Target, a DUF6916 domain-containing protein from Paenibacillus: MRADSFSSFHGALHTGFKVLLEESEAELILIEAKDTGTSPDYEQFSLLFAGPPEPFFPQQIYLFQHPQLGELHLFTVPVGKNPEGFLYEVIFSRPLAAQ
Starting binder, a nanobody (VHH): EVQLVESGGGLVQAGGSLRLSCAASGRTESIYETGWFRQAPGKERTFVARINVDFDSTYYADSVKGRFTISRDNAKNTVYLQMNSLKPEDTAIYYCAARALLSYSSLAEYWGQGTQVTVSS

Modelled complex:
Amino acid sequence: MRADSFSSFHGALHTGFKVLLEESEAELILIEAKDTGTSPDYEQFSLLFAGPPEPFFPQQIYLFQHPQLGELHLFTVPVGKNPEGFLYEVIFSRPLAAQ
Amino acid sequence: EVQLVESGGGLVQAGGSLRLSCAASGRTESIYETGWFRQAPGKERTFVARINVDFDSTYYADSVKGRFTISRDNAKNTVYLQMNSLKPEDTAIYYCAARALLSYSSLAEYWGQGTQVTVSS
Repeated sequence: MRADSFSSFHGALHTGFKVLLEESEAELILIEAKDTGTSPDYEQFSLLFAGPPEPFFPQQIYLFQHPQLGELHLFTVPVGKNPEGFLYEVIFSRPLAAQ
Repeated sequence: EVQLVESGGGLVQAGGSLRLSCAASGRTESIYETGWFRQAPGKERTFVARINVDFDSTYYADSVKGRFTISRDNAKNTVYLQMNSLKPEDTAIYYCAARALLSYSSLAEYWGQGTQVTVSS
């Protein structure tokens, strides 16, 4: 199961993810995928998503839907704000294991 | 355009303190994150600390937790790094960096020129 790999997200750069709340949804655009730490035993990368001024997504796990990556549950942290909307960060940090 | 100027570096004895400043100028309203990085001679630049402008959150490298504090003033154009209990291992050029969201999906990154910190034993 590789839908949440760095390469999968990198391939989805500049595409929209539908992100669901109880009674609302928004499109967040993946605008950056950055490898933030690679070692022989460990993978760490971050994602930045741009979202509209409404709704606001507080720090929480949300359901993301993408045509190519399917459904993902991502721990999402607001990190930026301007008049056009919000910026959110998702960090992955995990051991590298062969299957 | 955004310009960043670091100040406050210098020579200090081990156990001492310094405060670095990073003054931002130009079109600073889109900056969402400012941080400090350092580069020791012959080594790669490494993360020290960062602060998110609108979300009262700070992050530190493990090597500086409890000794360094990042903060900003109410005007949001200057970010500080208070460095206490300095060790010779903290000797490096310290760089300020800022990240900006210029439009809905457009990012920019700005760097200062660096300020030298030297901690003598």

Residues are numbered sequentially along each chain as shown, so nanobody numbers may not match the standard antibody schemes.

The site is a patch of β-strands with some adjoining loop. It mixes greasy side chains (the target's Ile29, Ile31, Leu48, Val79, Phe86 and Leu87) with charged ones (the target's Glu32, Lys34, Lys81 and Glu89). The structures here are computed, and so are the effects on binding: plausible, but never measured.

The starting nanobody uses all three CDRs. In CDR1, Tyr32 rests on the target's Val79, Gly80 and Leu87. In CDR2, Arg50 forms a salt bridge with the target's Glu89, Asn52 touches Val79, Asp54 lies against Lys81, and Phe55 sits among Phe56, Pro78, Val79, Gly80 and Phe86. In CDR3, Arg99 pairs with the target's Glu32 while lying close to the like-charged Lys34. Leu101 bonds to Asn82 through its backbone, Tyr104 contacts Ile29 and Gly51, Ser105 meets Ile31, and Leu107 covers Ile31 and Glu32.

Each variant below is compared with the working design, meaning the best one so far.

## Variant 1: positions 99 and 107

This variant puts lysine in place of Arg99 and methionine in place of Leu107, both in CDR3. Against the working design, it loses heavily on predicted affinity, so the working design stays as it is.

Before the change, Arg99 holds the salt bridge to the target's Glu32, and Leu107 lies over Ile31 and Glu32. Afterwards the model doesn't settle on a reliable pose, so there are no new contacts to read. Lysine keeps the positive charge and methionine stays greasy, so simple chemistry doesn't explain such a large drop. Since the mutations come together, neither can be blamed alone.

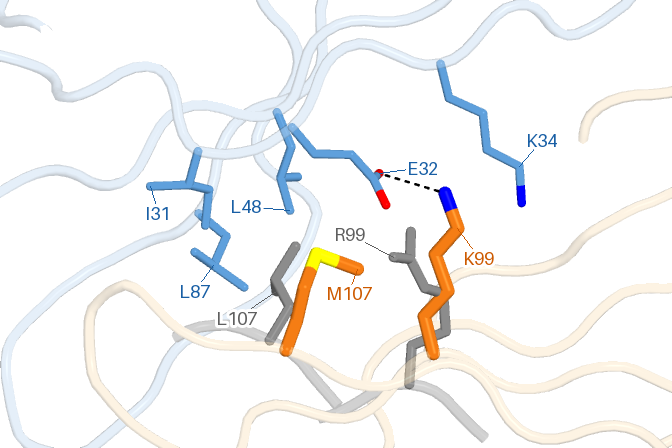
Close-up of lysine in place of Arg99 and methionine in place of Leu107, with the old side chains in gray, the new ones in orange and the target's Ile31, Glu32, Lys34, Leu48 and Leu87 in blue. Throughout, dashed lines are the polar contacts of just the one model drawn; the text counts only contacts that most of the models share.

## Variant 2: position 107

Here the only mutation is tyrosine in place of Leu107. Bearing it, the binder is predicted to bind the target much less strongly, and the working design is kept.

Leu107 covers the target's Ile31 and Glu32 with a compact, greasy side chain. With tyrosine the modelled complex has no dependable arrangement, so its replacement contacts are unknown. A likely reason is size: the bulkier aromatic ring may not fit where leucine does.

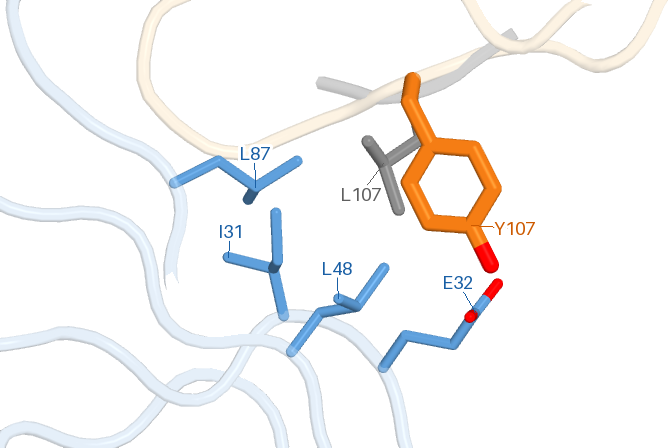
Close-up of tyrosine in place of Leu107, laid onto the earlier design's pose, with the target's Ile31, Glu32, Leu48 and Leu87.

## Variant 3: positions 52 and 101

The mutations are leucine in place of Asn52 in CDR2 and arginine in place of Leu101 in CDR3. The computed verdict on this pair is stabilizing for binding, a plain gain, and both mutations carry forward into the working design.

Residue 52 touches the target's Val79 before and after, now with a greasy side chain. Position 101 changes more. Leu101 contacts Asn82 and bonds to it through its backbone, whereas the Arg101 side chain hydrogen-bonds to the backbone of the target's Gly85 and Phe86 and lies against Leu87. Nearby, Tyr104 gives up Ile29 and picks up Ala50 and Glu84. Arginine's long, polar side chain probably helps it reach that exposed backbone, but the pair was never split, so the credit is shared.

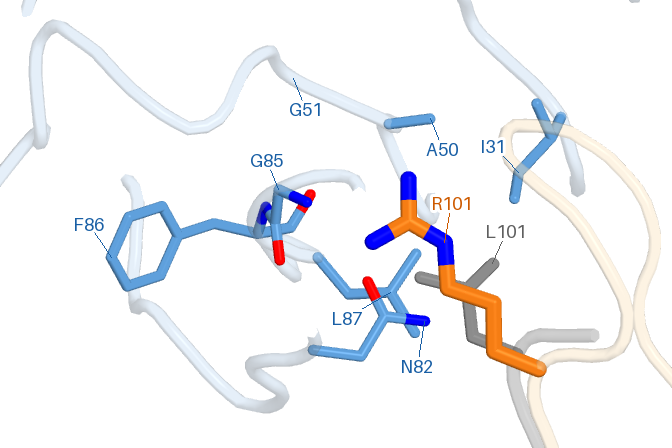
Close-up of arginine in place of Leu101, with the target's Ile31, Ala50, Gly51, Asn82, Gly85, Phe86 and Leu87.

## Variant 4: position 99

This one places histidine in place of Arg99. Against the working design, the variant loses on predicted affinity by a wide margin, and it is dropped.

Arg99 is the binder's partner for the target's Glu32. With histidine, the model gives no trustworthy pose, so it can't show what residue 99 does next. Histidine is mostly uncharged at neutral pH, so a weakened attraction to Glu32 is a reasonable inference.

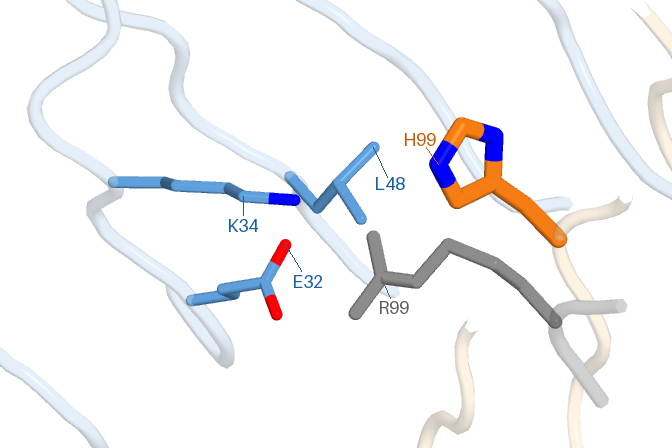
Close-up of histidine in place of Arg99, with the target's Glu32, Lys34 and Leu48.

## Variant 5: position 99

The same position now takes asparagine in place of Arg99. Bearing this substitution, the binder is expected to bind the target far less strongly, and the working design stands.

Again the salt bridge to the target's Glu32 is what the original residue offers, and again the modelled pose is too uncertain to read. Asparagine is polar but has no charge, so it can't replace the ionic pairing. It would also remove the like-charge clash with the target's Lys34, but any such relief evidently doesn't rescue the prediction.

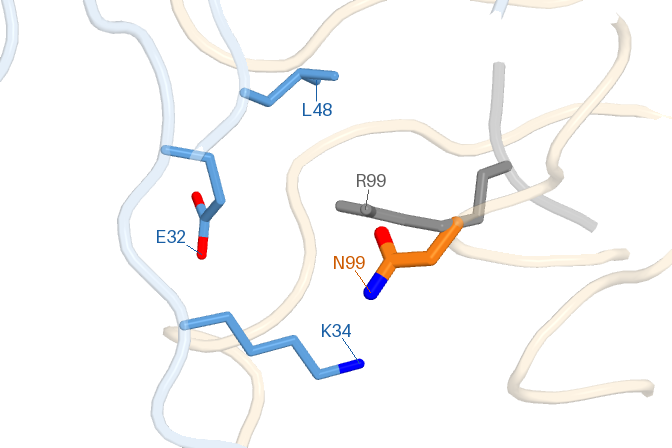
Close-up of asparagine in place of Arg99, with the target's Glu32, Lys34 and Leu48.

## Variant 6: position 105

The mutation is threonine in place of Ser105, in CDR3. The model's verdict is stabilizing for binding, a plain improvement, and Thr105 joins the working design.

In the working design Ser105 only grazes the target's Ile31; threonine makes a fuller contact with it. Tyr104 next door also gains a side-chain hydrogen bond to the backbone of the target's Gly51, while Arg101 loses its contact with Leu87. The simplest inference is that threonine's extra methyl group gives the greasy isoleucine something to pack against.

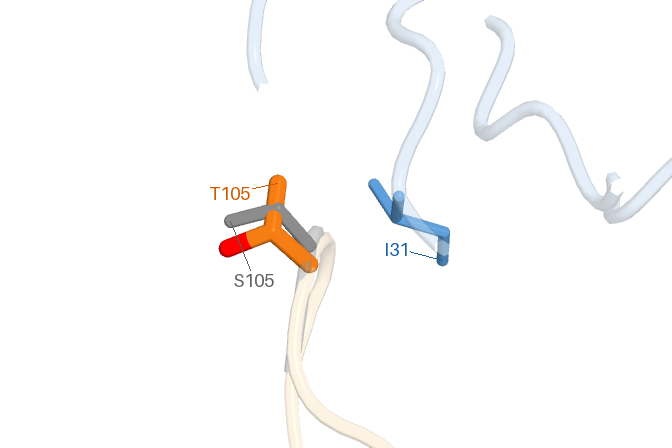
Close-up of threonine in place of Ser105, with the target's Ile31.

## Variant 7: position 29

This variant carries aspartate in place of Glu29, in CDR1. Against the working design, it ties on predicted affinity, and the mutation isn't carried forward.

Neither Glu29 nor Asp29 has a steady contact with the target. The charge is also the same, with just a slightly shorter side chain, so a flat result is what you would expect away from the interface.

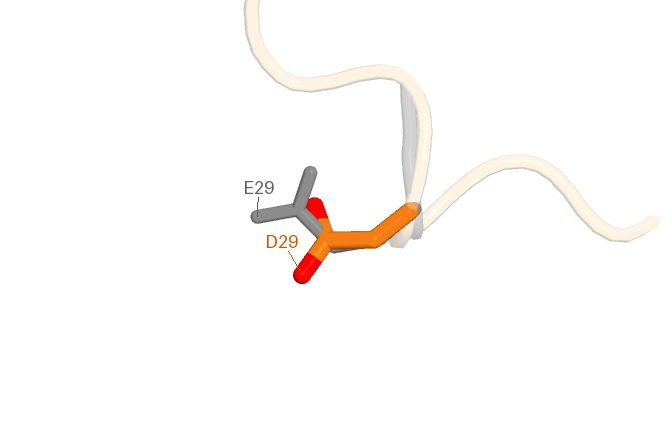
Close-up of aspartate in place of Glu29, with no target residue close enough to be drawn.

## Variant 8: position 50

Here threonine goes in place of Arg50, in CDR2. Bearing this mutation, the binder is predicted to bind the target less strongly, a plain loss, so Arg50 remains.

Arg50 forms a salt bridge with the target's Glu89, and Thr50 makes no steady contact at all. Some compensation appears: Thr105 reaches the target's Ile29, and the binder's Glu33 no longer crowds the like-charged Glu89. Asp54, however, loses its contact with Gly80. The missing positive charge opposite Glu89 is the likeliest cause of the loss.

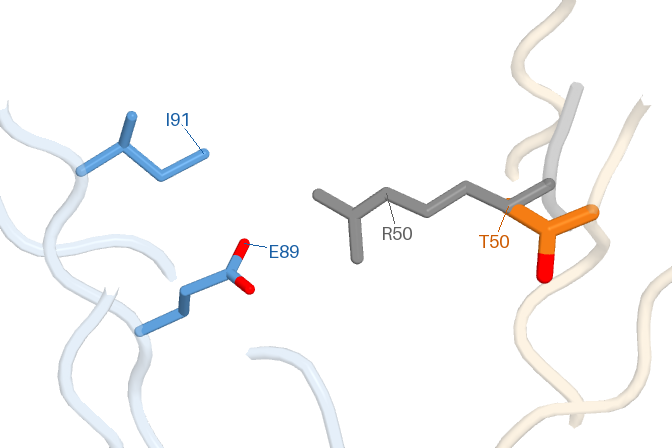
Close-up of threonine in place of Arg50, with the target's Glu89 and Ile91.

## Variant 9: positions 54 and 55

Two CDR2 neighbors change together: tryptophan in place of Asp54 and leucine in place of Phe55. The predicted verdict is strongly destabilizing for binding, and neither mutation is kept.

Before, the Asp54 side chain hydrogen-bonds to the backbone of the target's Lys81, while Phe55 fills the greasy area around Phe56, Pro78, Val79, Gly80 and Phe86. Afterwards Trp54 takes over most of that area and Leu55 has no steady contact. Tyr32 also loses Val79. So greasy contact survives, yet the prediction falls sharply. Losing the negative charge beside Lys81 may contribute, but the contacts don't fully explain the size of the drop or separate the two mutations.

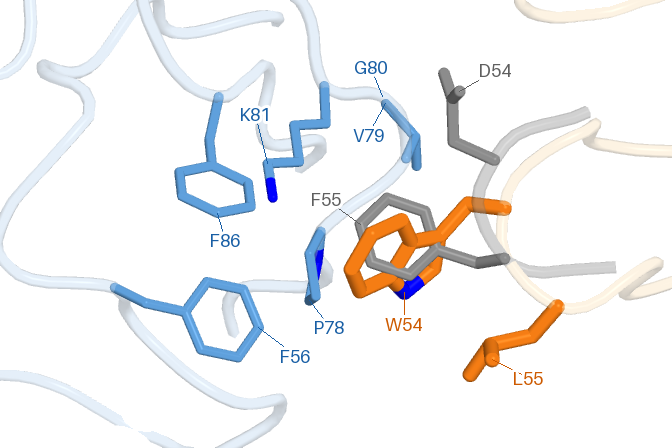
Close-up of tryptophan in place of Asp54 and leucine in place of Phe55, with the target's Phe56, Pro78, Val79, Gly80, Lys81 and Phe86.

## Variant 10: positions 50 and 55

This variant combines serine in place of Arg50 with aspartate in place of Phe55. Against the working design, it loses on predicted affinity by a large margin, and the working design is unchanged.

The original residues supply the salt bridge to the target's Glu89 and the aromatic contact with Phe56, Pro78, Val79, Gly80 and Phe86. The variant has no pose reliable enough to show what replaces them. A charged aspartate is a poor match for such a greasy surface, which probably adds to the loss of Arg50's charge, though the pair can't be divided.

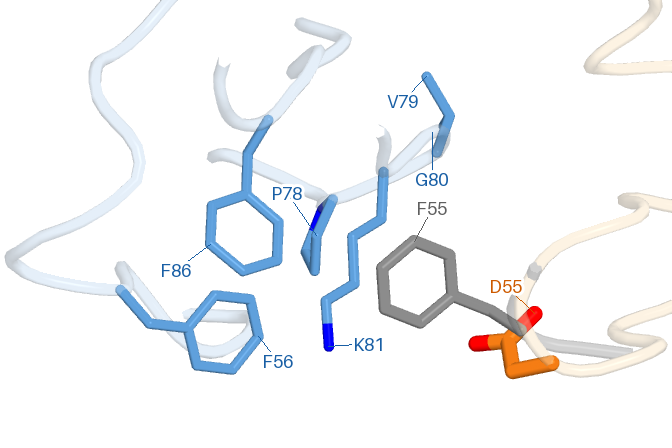
Close-up of aspartate in place of Phe55, laid onto the earlier design's pose, with the target's Phe56, Pro78, Val79, Gly80, Lys81 and Phe86.

## Variant 11: positions 52 and 99

The mutations are proline in place of Leu52 and tyrosine in place of Arg99. Bearing both, the binder is predicted to bind the target less strongly, a plain loss, and they are set aside.

Pro52 still touches the target's Val79. Tyr99, by contrast, has no salt bridge to Glu32 and only brushes Lys34. Asp54 loses Gly80 and its hydrogen bond to the Lys81 backbone, while Tyr32, Phe55 and Arg101 gain contacts with Gly80, Lys81 and Leu87 respectively. The lost charge pairing at position 99 is a likely contributor, but proline's share is unknown.

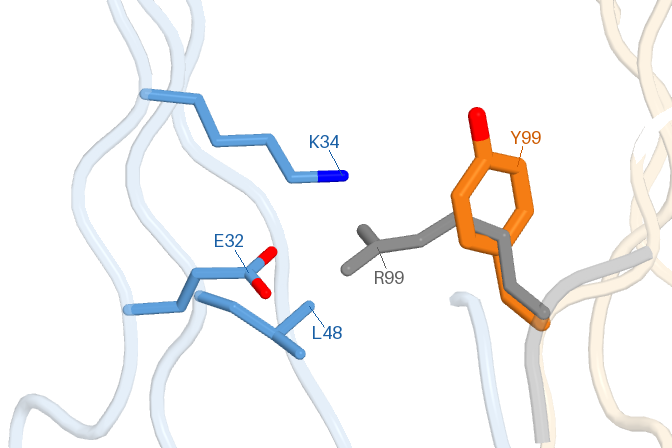
Close-up of tyrosine in place of Arg99, with the target's Glu32, Lys34 and Leu48.

## Variant 12: positions 54 and 105

Here alanine goes in place of Asp54, and serine returns in place of Thr105. The computed verdict is strongly destabilizing for binding, so both original residues stay.

Asp54 contacts the target's Gly80 and Lys81 and hydrogen-bonds to the Lys81 backbone; Thr105 rests on Ile31. No dependable pose emerges for the variant. Variant 6 already suggests a cost to having serine at 105. Alanine's lack of any charge or polar group near Lys81 plausibly adds to it, although this pair alone doesn't prove that.

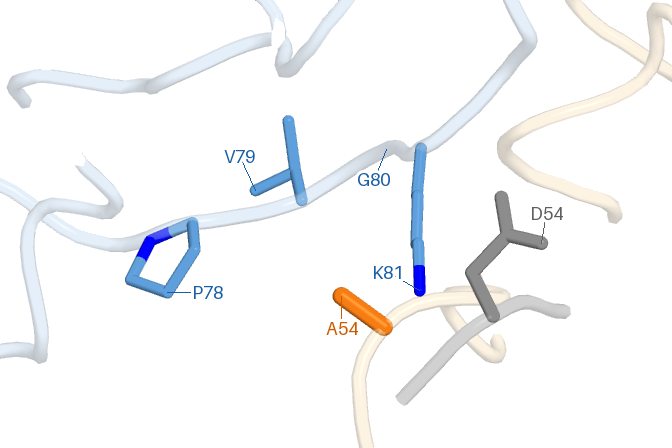
Close-up of alanine in place of Asp54, with the target's Pro78, Val79, Gly80 and Lys81.

## Variant 13: position 107

The mutation is valine in place of Leu107. Against the working design, this variant wins on predicted affinity, a plain gain, and Val107 is carried forward.

Leu107 covers the target's Ile31 and Glu32; Val107 shifts to Leu48. Around it, Arg101 regains Leu87 and Thr105 adds Ile29, while Tyr104 loses its backbone hydrogen bond to Glu84. Valine is smaller but still greasy, and that may let the neighboring CDR3 residues settle better.

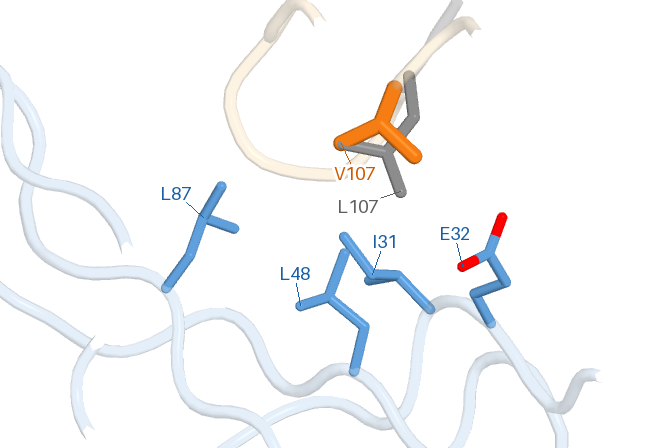
Close-up of valine in place of Leu107, with the target's Ile31, Glu32, Leu48 and Leu87.

## Variant 14: position 33

This one swaps in alanine in place of Glu33, in CDR1. Bearing the substitution, the binder is predicted to bind the target with essentially unchanged strength, and Glu33 stays.

Glu33 lies near the target's Glu89, a like-charge pairing that looks unfavorable on paper. Ala33 removes it and makes no steady contact of its own. With no predicted gain, the repulsion probably costs little here.

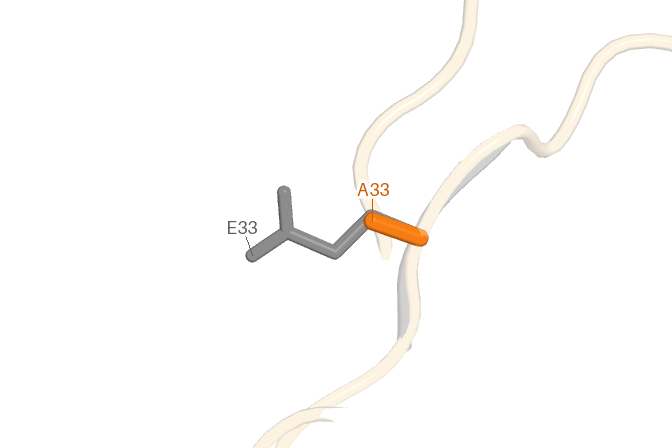
Close-up of alanine in place of Glu33, with no target residue close enough to be drawn.

## Variant 15: position 107

Position 107 changes again, to alanine in place of Val107. The predicted verdict is strongly destabilizing for binding, and Val107 is retained.

Val107 packs against the target's Leu48, while Ala107 makes only marginal contact with Leu48 and Glu32. Alanine is probably too small to fill the space.

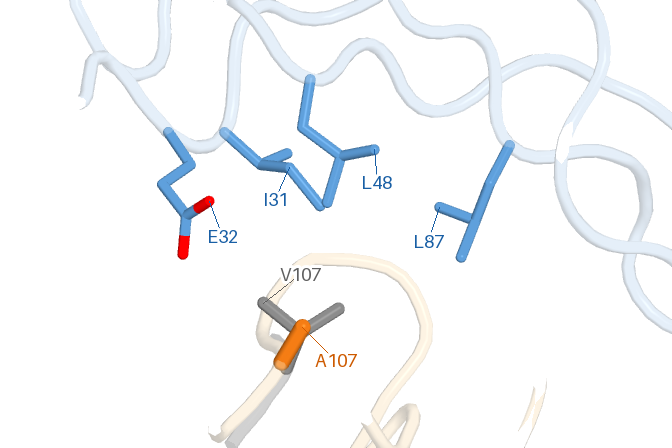
Close-up of alanine in place of Val107, with the target's Ile31, Glu32, Leu48 and Leu87.

## Variant 16: position 101

This variant has lysine in place of Arg101. Against the working design, it loses on predicted affinity, a plain drop, and Arg101 is kept.

Arg101 lies against the target's Leu87. Lys101 keeps that contact and adds Asn82, so the position itself looks no worse. The losses are next door, where Tyr104 gives up Ala50 and its hydrogen bond to the Gly51 backbone. Equal charge evidently doesn't make the two residues interchangeable, and the cost may come through Tyr104.

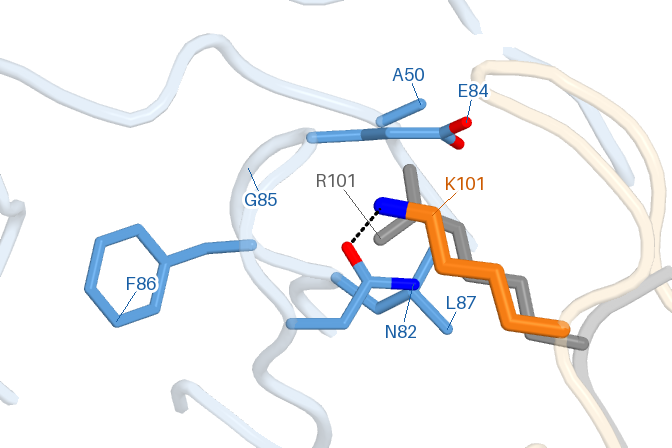
Close-up of lysine in place of Arg101, with the target's Ala50, Asn82, Glu84, Gly85, Phe86 and Leu87.

## The best design and what this target wants

The overall best is the design from variant 13. It differs from the start by Leu52, Arg101, Thr105 and Val107, and is predicted to bind far more strongly than the starting nanobody.

Best design: EVQLVESGGGLVQAGGSLRLSCAASGRTESIYETGWFRQAPGKERTFVARILVDFDSTYYADSVKGRFTISRDNAKNTVYLQMNSLKPEDTAIYYCAARARLSYTSVAEYWGQGTQVTVSS

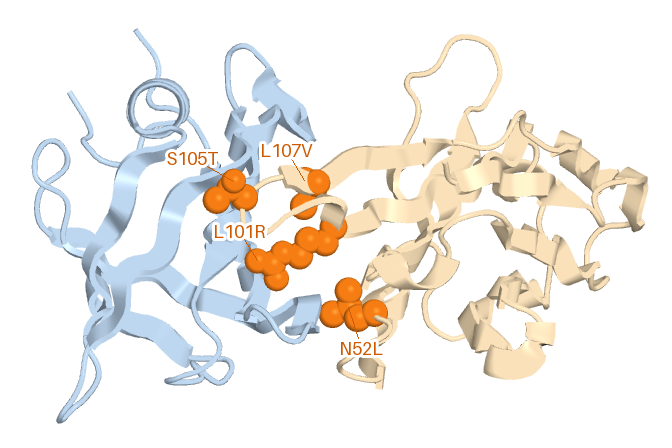
The whole final complex, with the target in pale blue, the binder in pale orange and the side chains that differ from the start as orange spheres.

The predictions favor matching charges at the edges of the site. Position 99 wants arginine opposite the target's Glu32: histidine and asparagine each fall far behind, and tyrosine and lysine also lose, though only in paired variants. Position 50 wants a positive charge opposite Glu89, as the threonine variant shows. Position 54 seems to want aspartate beside Lys81, with the caveat that both replacements came with a second mutation. The final model also shows the binder's Glu109 paired with the target's Lys34, a contact no variant tests.

Between those charges, the predictions favor well-sized greasy contact. Position 107 is the clearest case: valine beats leucine, alanine is too small, and tyrosine is probably too large. Position 105 prefers threonine to serine against Ile31. Position 55 appears to want phenylalanine, but leucine and aspartate there were tested only in pairs. Leucine at 52 belongs to a winning pair, so its own value is unproven.

At position 101, arginine is favored over lysine, and probably over leucine. Keep an eye on Tyr104 too, since its contacts with Ala50 and Gly51 shift when its neighbors change.

What to avoid is removing a charge that has a partner, putting a charge on the greasy patch around Phe56 and Phe86, or treating residues of equal charge as equivalent. Positions 29 and 33 look tolerant of the changes tried, so they offer little to gain on present evidence.